Engineer: The target is an MI domain-containing protein from Rotaria sordida, with this sequence: MIHLGKTISTNTDPEQCAFKLLQMDLNPQQEMELCQMIMDICVQRRTYEAFFGLLSQALCVFKKEYVQYFEKLIQVQYKTGHGLENVKLRSAAKLFTHLLVTNTMSWAALDHIPIAEEDKTSTSAKFLKMLLSEVIQHLSEPHEIIL

The starting binder is a nanobody, numbered sequentially along its chain: QVQLVESGGGLVQAGGSLRLSCAASGRTSGILLYGWFRQAQGKEREFVATIFWIGSRTYYTNSVKGRFTISRDDATNTVYLQMNSLKPEDTAIYYCAALVALDDEGLDPDNLDIYWGQGTQVTVSS

Analyst: The structures are models, so every effect on binding is a prediction, not a measurement.

Engineer: How does Gly55→Asn/Ile114→Phe fare? Gly55 in CDR2 has no steady contact, while Ile114 in CDR3 rests on target Leu128 and Lys129.

Analyst: The calculation favors it, and it becomes the reference. Phe114 keeps both contacts and adds target Leu132, Asn55 grazes target Leu139, and binder Asp113 gains a salt bridge to target Lys120. The larger ring plausibly covers more hydrophobic surface, though the pair shares the credit.

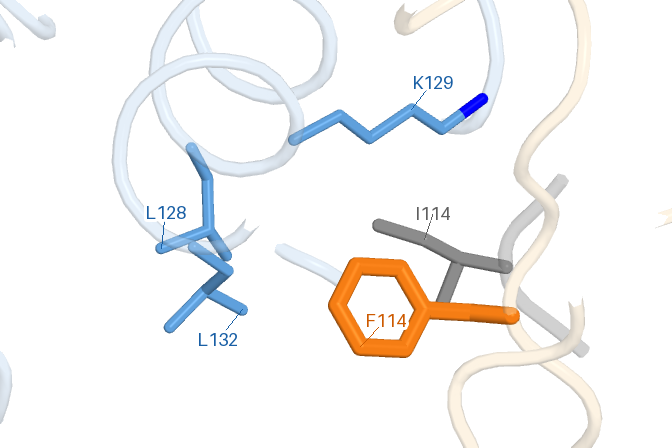
Ile114→Phe beside target Leu128, Lys129 and Leu132, with the old side chain gray, the new one orange and target residues blue. In every panel, a dashed line is a polar contact in that particular model; the text counts only contacts that most of the models share.

Engineer: What about Leu33→Gly/Phe52→Leu/Leu99→Tyr? Leu33 in CDR1 and Leu99 in CDR3 both touch target Leu132. Phe52 in CDR2 meets target Trp107, Val135, Ile136 and Leu139.

Analyst: It is strongly disfavored by the calculation, which finds no reliable binding arrangement. Removing one side chain, shrinking another and enlarging a third probably spoils the fit against this hydrophobic patch.

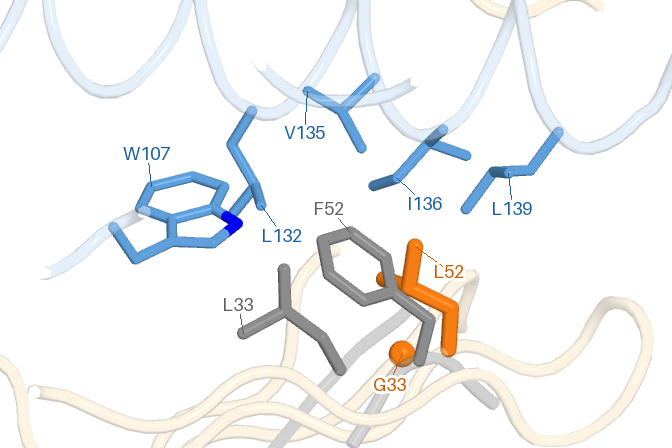
Phe52→Leu and Leu33→Gly with target Trp107, Leu132, Val135, Ile136 and Leu139.

Engineer: And Tyr59→Phe alone? That CDR2 tyrosine lies against target Trp107.

Analyst: The predicted effect is positive, so Phe59 joins the reference. It keeps target Trp107 and adds Val101. Binder Arg57 gains a hydrogen bond to that valine's backbone, although binder Ile54 loses target Ser140. Dropping the hydroxyl likely lets the ring settle into a nonpolar spot.

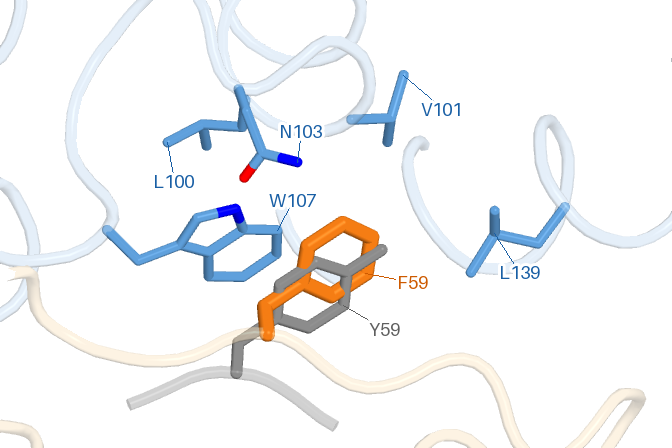
Tyr59→Phe near target Val101 and Trp107.

Engineer: Take Leu32→Ile/Phe59→Trp/Leu112→Trp. Leu32 in CDR1 touches target Ile136, and Phe59 touches target Val101 and Trp107. Leu112 in CDR3 leans on target Lys129 and makes a backbone hydrogen bond to it.

Analyst: The calculation disfavors this variant, and the binder sits differently. Ile32 retains its contact. Trp59 keeps target Trp107 but trades Val101 for Leu110 and Asp111, while Trp112 adds target Leu132, Ser133 and Ile136. The bulkier rings may force the shift, offsetting their extra contacts.

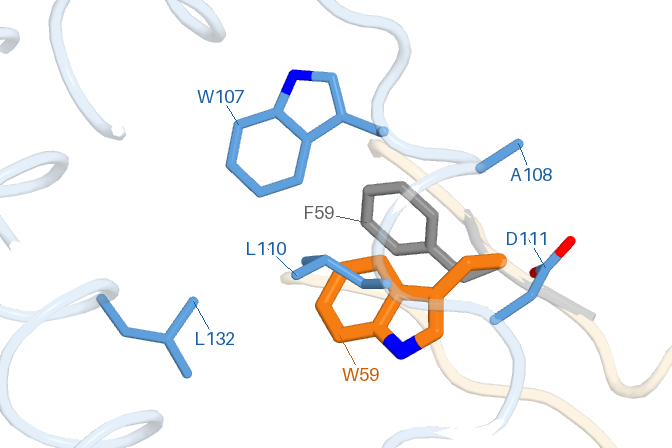
Phe59→Trp near target Trp107, Leu110 and Asp111, with the old binder laid onto the new pose.

Engineer: What happens with Thr50→Ile/Ile54→Ser/Phe59→Ser, all in CDR2? Thr50 touches target Trp107, Ile54 touches target Leu139, and Phe59 spans target Val101 and Trp107.

Analyst: The predicted effect is strongly negative. Ile50 only brushes target Trp107 and Leu132, and Ser54 has no stable partner. Ser59 hydrogen-bonds to target Trp107, but both its contact with Val101 and binder Arg57's bond there disappear. Small polar side chains seem poor substitutes for the lost nonpolar packing.

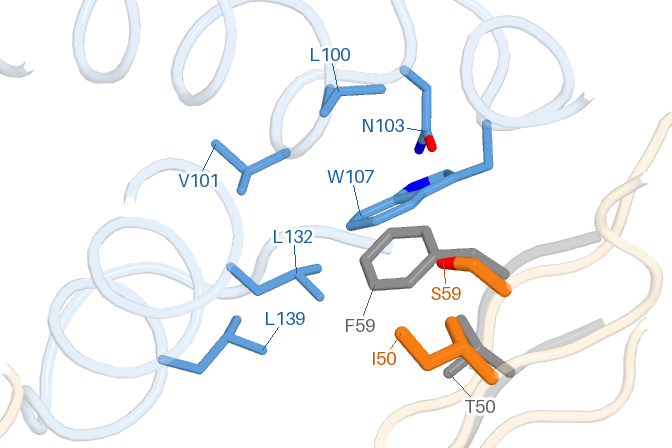
Phe59→Ser and Thr50→Ile near target Val101, Trp107 and Leu132.

Engineer: Consider Leu112→Val/Asp113→Asn in CDR3. Leu112 has its packing and backbone bond with target Lys129, which Asp113 just grazes in this reference.

Analyst: The calculation disfavors it heavily and cannot place the binder with confidence. Valine is shorter and branches near the backbone, while asparagine removes a negative charge near target lysines. Either could be responsible.

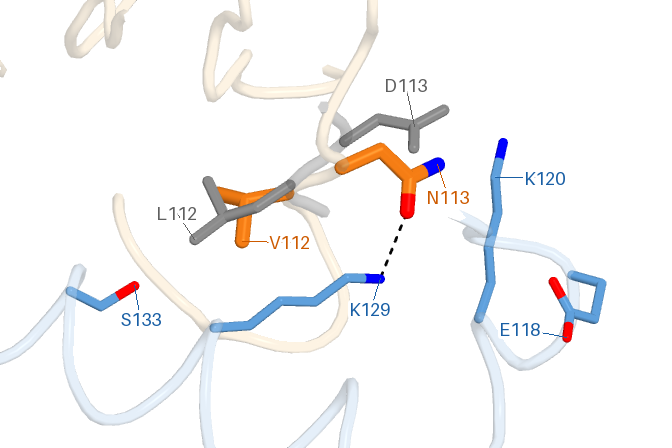
Leu112→Val and Asp113→Asn near target Lys120 and Lys129.

Engineer: How about Leu33→Met/Tyr34→Met/Glu105→Ser? Leu33 meets target Leu132. Neither Tyr34 in CDR1 nor Glu105 in CDR3 touches the target consistently.

Analyst: This variant is favored by the calculation, and all three mutations enter the reference. Met33 still meets target Leu132, while Met34 and Ser105 make no steady contact. Binder Ile54 regains target Ser140, and binder Thr50 loses target Trp107. These contacts don't explain the gain or single out a mutation.

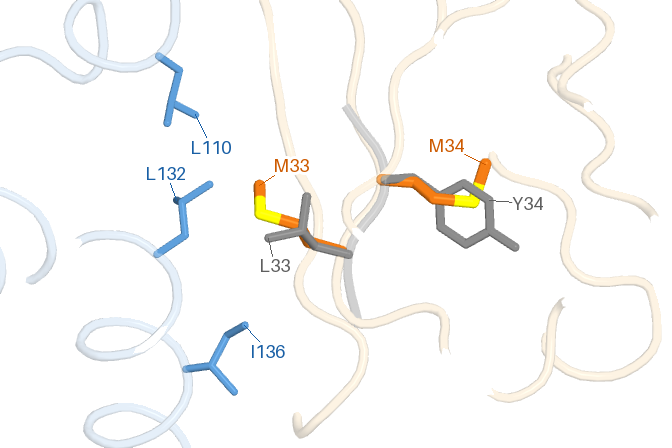
Leu33→Met and Tyr34→Met with target Leu110, Leu132 and Ile136.

Engineer: What does Leu107→Ser/Asp108→Tyr do in CDR3? Binder Leu107 rests on target Ile136 and makes a backbone hydrogen bond to target Ser133. Asp108 has no steady partner.

Analyst: It has a large negative predicted effect. Ser107 loses both interactions, while Tyr108 picks up target Ser133. That new contact apparently cannot make up for loosening the loop's hold on the helix.

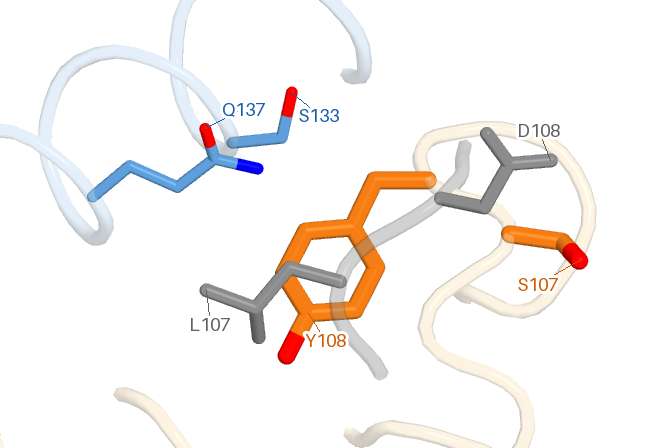
Leu107→Ser and Asp108→Tyr near target Ser133 and Gln137, with the old binder laid onto the new pose.

Engineer: And Leu32→Lys/Ile54→Val/Phe59→Gln? On the target, Leu32 contacts Ile136, Ile54 contacts Leu139 and Ser140, and Phe59 contacts Val101 and Trp107.

Analyst: The calculation disfavors it. Val54 keeps both partners, but Lys32 hardly reaches target Ile136 and Gln59 retains only target Trp107. Binder Phe47, Asn55 and Arg57 lose hydrogen bonds, while binder Thr61 and Asn62 gain them. Putting polar groups against hydrophobic partners is a likely cost.

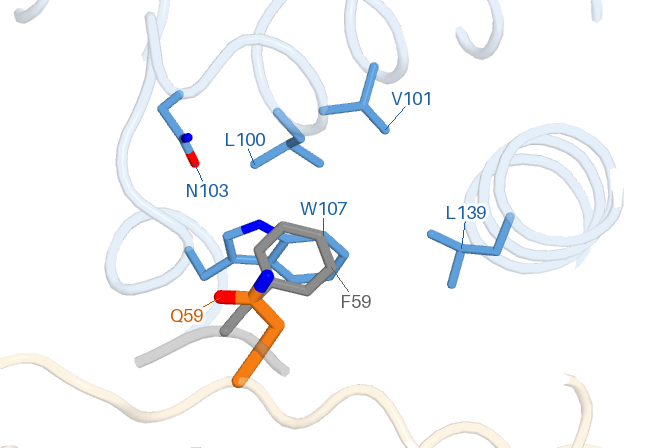
Phe59→Gln beside target Val101 and Trp107.

Engineer: Suppose the variant is Ile54→Tyr/Phe59→Arg/Leu99→Asn. Ile54 lies on target Leu139 and Ser140, Phe59 on target Val101 and Trp107, and Leu99 on target Leu132.

Analyst: The predicted effect is sharply negative, with no dependable pose. Charged arginine and polar asparagine probably suit these nonpolar sites badly, and tyrosine may crowd its site, but their effects can't be separated.

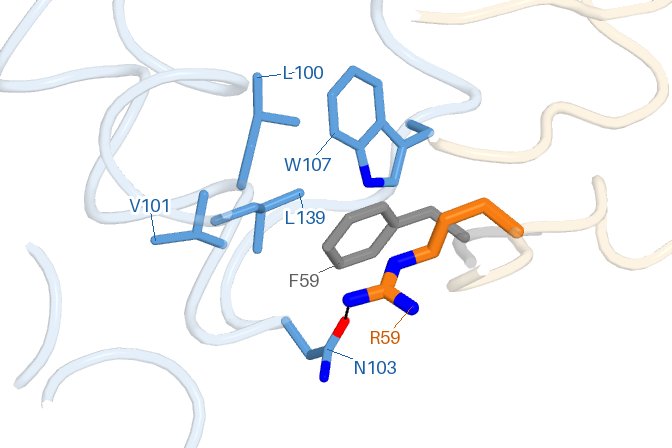
Phe59→Arg with target Val101, Trp107 and Leu139.

Engineer: What of Leu107→Ser/Leu112→Phe/Asp113→Pro? Binder Leu107 holds target Ser133 and Ile136, Leu112 holds target Lys129, and Asp113 now forms a salt bridge with target Lys120.

Analyst: It is strongly disfavored by the calculation, and no convincing complex emerges. Serine gives up hydrophobic bulk, while proline removes the charge and constrains the backbone. Together these may disrupt CDR3, so this says little about Phe112 itself.

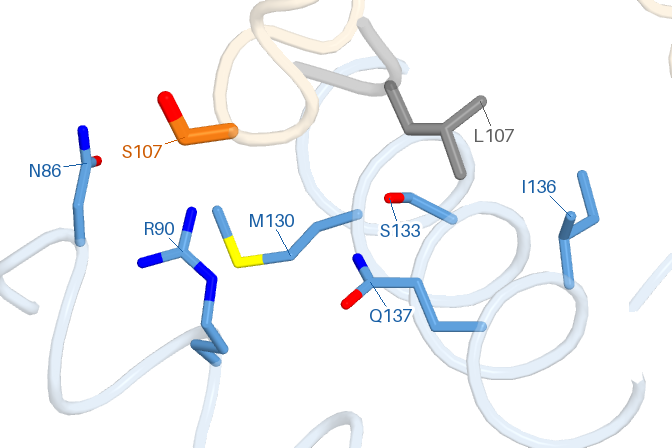
Leu107→Ser near target Ser133 and Ile136, with the variant laid onto the earlier design's pose.

Engineer: How does Leu107→Val/Leu112→Trp compare? Again, the first leucine engages target Ser133 and Ile136, and the second engages target Lys129.

Analyst: The predicted effect is about neutral, so the reference stays. Val107 loses its contacts, and binder Pro109 leaves target Met130. Trp112 keeps the backbone bond to target Lys129 and packs against Leu132, Ser133 and Ile136. The tryptophan may compensate by covering the surface that binder position 107 vacates.

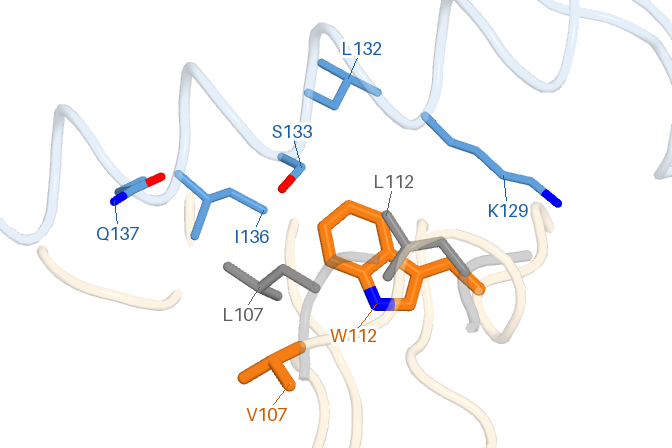
Leu112→Trp and Leu107→Val near target Lys129, Leu132, Ser133 and Ile136.

Engineer: Take Phe59→Tyr/Pro109→Lys. Phe59 touches target Val101 and Trp107, and Pro109 in CDR3 sits against target Lys129 and Met130.

Analyst: The calculation disfavors this by a wide margin. Tyr59 loses target Val101, and binder Asn55 and Arg57 lose their hydrogen bonds to the target backbone. Lys109 keeps proline's partners and adds target Lys126. A positive charge between lysines, along with a less rigid loop, could add to the hydroxyl's cost.

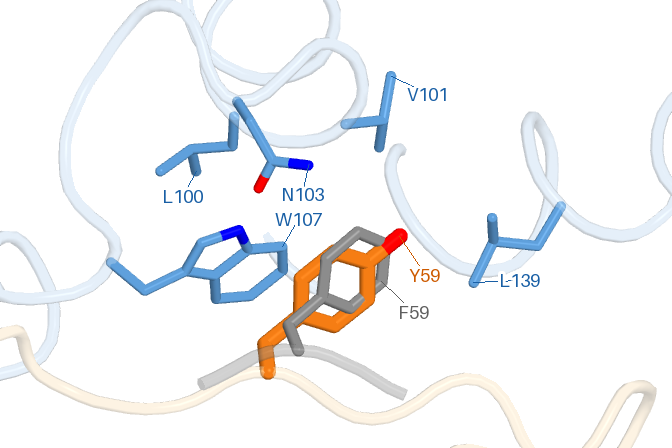
Phe59→Tyr near target Val101 and Trp107.

Engineer: And Phe59→Tyr/Ala101→Gln/Phe114→Ile? Phe59 has the same partners, and binder Ala101 in CDR3 has no steady one. Phe114 contacts target Ile113, Pro114, Leu128, Lys129 and Leu132, with a backbone hydrogen bond to Lys120.

Analyst: Here the predicted effect is negative. Tyr59 again misses target Val101, Gln101 finds no lasting contact, and Ile114 keeps only target Leu128 and Lys129. Binder Asp108 gains a salt bridge to target Arg90, but that apparently doesn't offset the reduced packing.

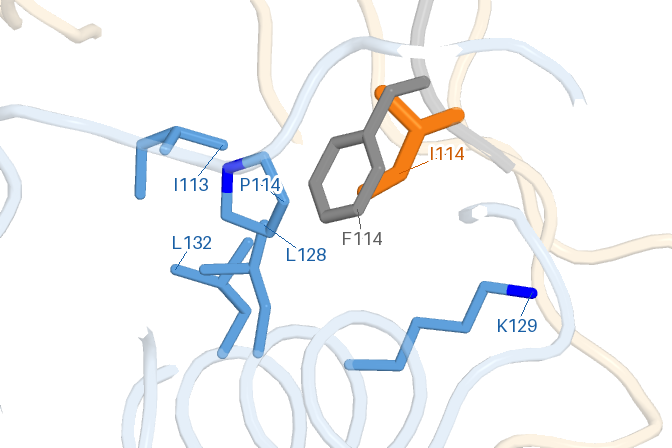
Phe114→Ile among target Ile113, Pro114, Leu128, Lys129 and Leu132.

Engineer: What about Phe59→Met/Leu99→Ile? Phe59 bridges target Val101 and Trp107, while Leu99 meets target Leu132.

Analyst: That variant is disfavored by the calculation. Ile99 still meets target Leu132, but Met59 touches only target Trp107. Hydrophobicity alone may not suffice at 59, though the isoleucine could also contribute.

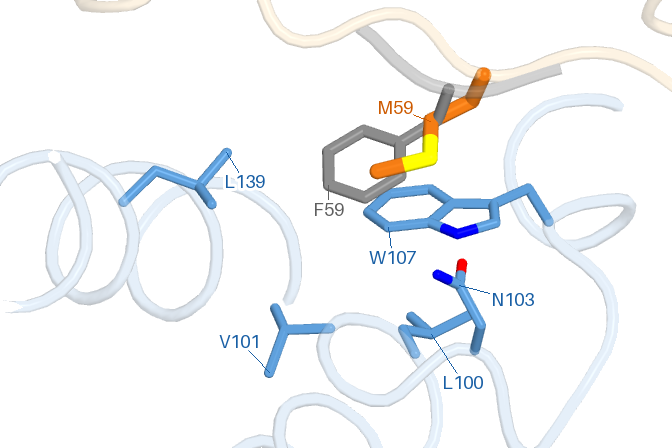
Phe59→Met beside target Val101 and Trp107.

Engineer: How does Asp113→Glu/Phe114→Ile fare? Asp113 pairs with target Lys120, and Phe114 reaches from target Ile113 and Pro114 across to Leu128, Lys129 and Leu132.

Analyst: Its predicted effect is negative. Glu113 forms salt bridges with both target Lys120 and Lys129, yet Ile114 is left with just target Leu128. The ring's broad packing seems worth more than an additional charge pair.

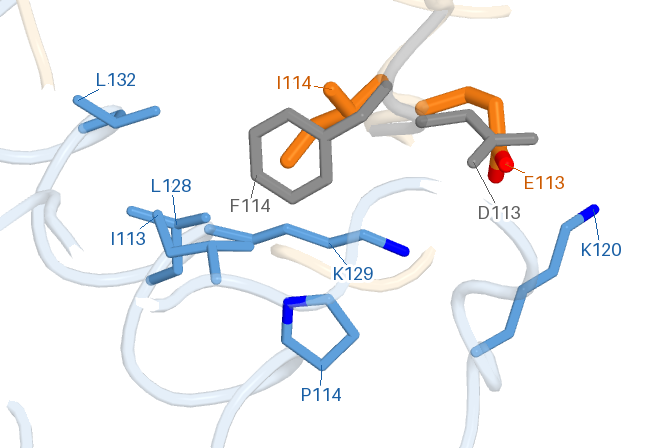
Phe114→Ile and Asp113→Glu near target Lys120, Leu128, Lys129 and Leu132.

Engineer: And Phe59→Val by itself, replacing the ring that lies on target Val101 and Trp107?

Analyst: The calculation disfavors it. Val59 retains only target Trp107. Binder Phe47, Asn55 and Arg57 lose hydrogen bonds, while binder Thr61 and Asn62 gain them. This single mutation suggests that the ring's reach also helps position its neighbors.

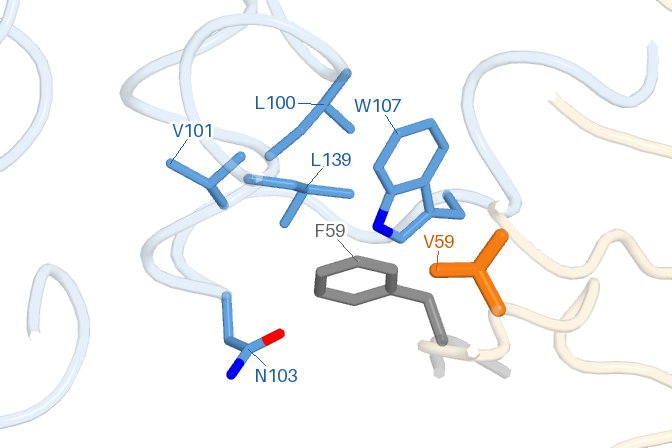
Phe59→Val beside target Val101 and Trp107.

Engineer: Which design comes out best overall?

Analyst: The one carrying Leu33→Met/Tyr34→Met/Gly55→Asn/Tyr59→Phe/Glu105→Ser/Ile114→Phe. The calculation strongly favors it over the start and models its interface with confidence. Its sequence is: QVQLVESGGGLVQAGGSLRLSCAASGRTSGILMMGWFRQAQGKEREFVATIFWINSRTFYTNSVKGRFTISRDDATNTVYLQMNSLKPEDTAIYYCAALVALDDSGLDPDNLDFYWGQGTQVTVSS

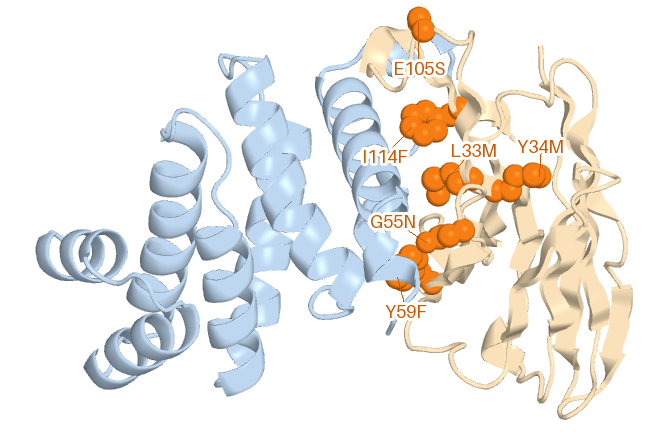
The whole final complex, with the target pale blue, the binder pale orange and side chains that differ from the start as orange spheres.

Engineer: So what does this target want from a binder?

Analyst: The predictions favor broad hydrophobic coverage with polar contacts around it. The clearest preference is phenylalanine at binder 59, the only residue tried there that reaches target Val101 as well as Trp107. Phenylalanine also appears preferable at binder 114, by target Leu128 and Leu132, although it is never changed alone.

The best model uses binder Phe52 against target Trp107, Val135, Ile136 and Leu139, supported by nonpolar side chains at binder 32, 33, 54, 99, 107 and 112. Framework Phe37, Phe47 and Trp116 extend that coverage. Binder Asn55 and Arg57 hydrogen-bond to the target backbone, and salt bridges join binder Arg57 to target Glu144 and binder Asp113 to target Lys120.

The predictions argue against smaller, polar or bulkier replacements for binder Phe59. With less certainty, since those mutations come in groups, they discourage making the hydrophobic positions polar, putting lysine at binder 109, or removing the negative charge at binder 113.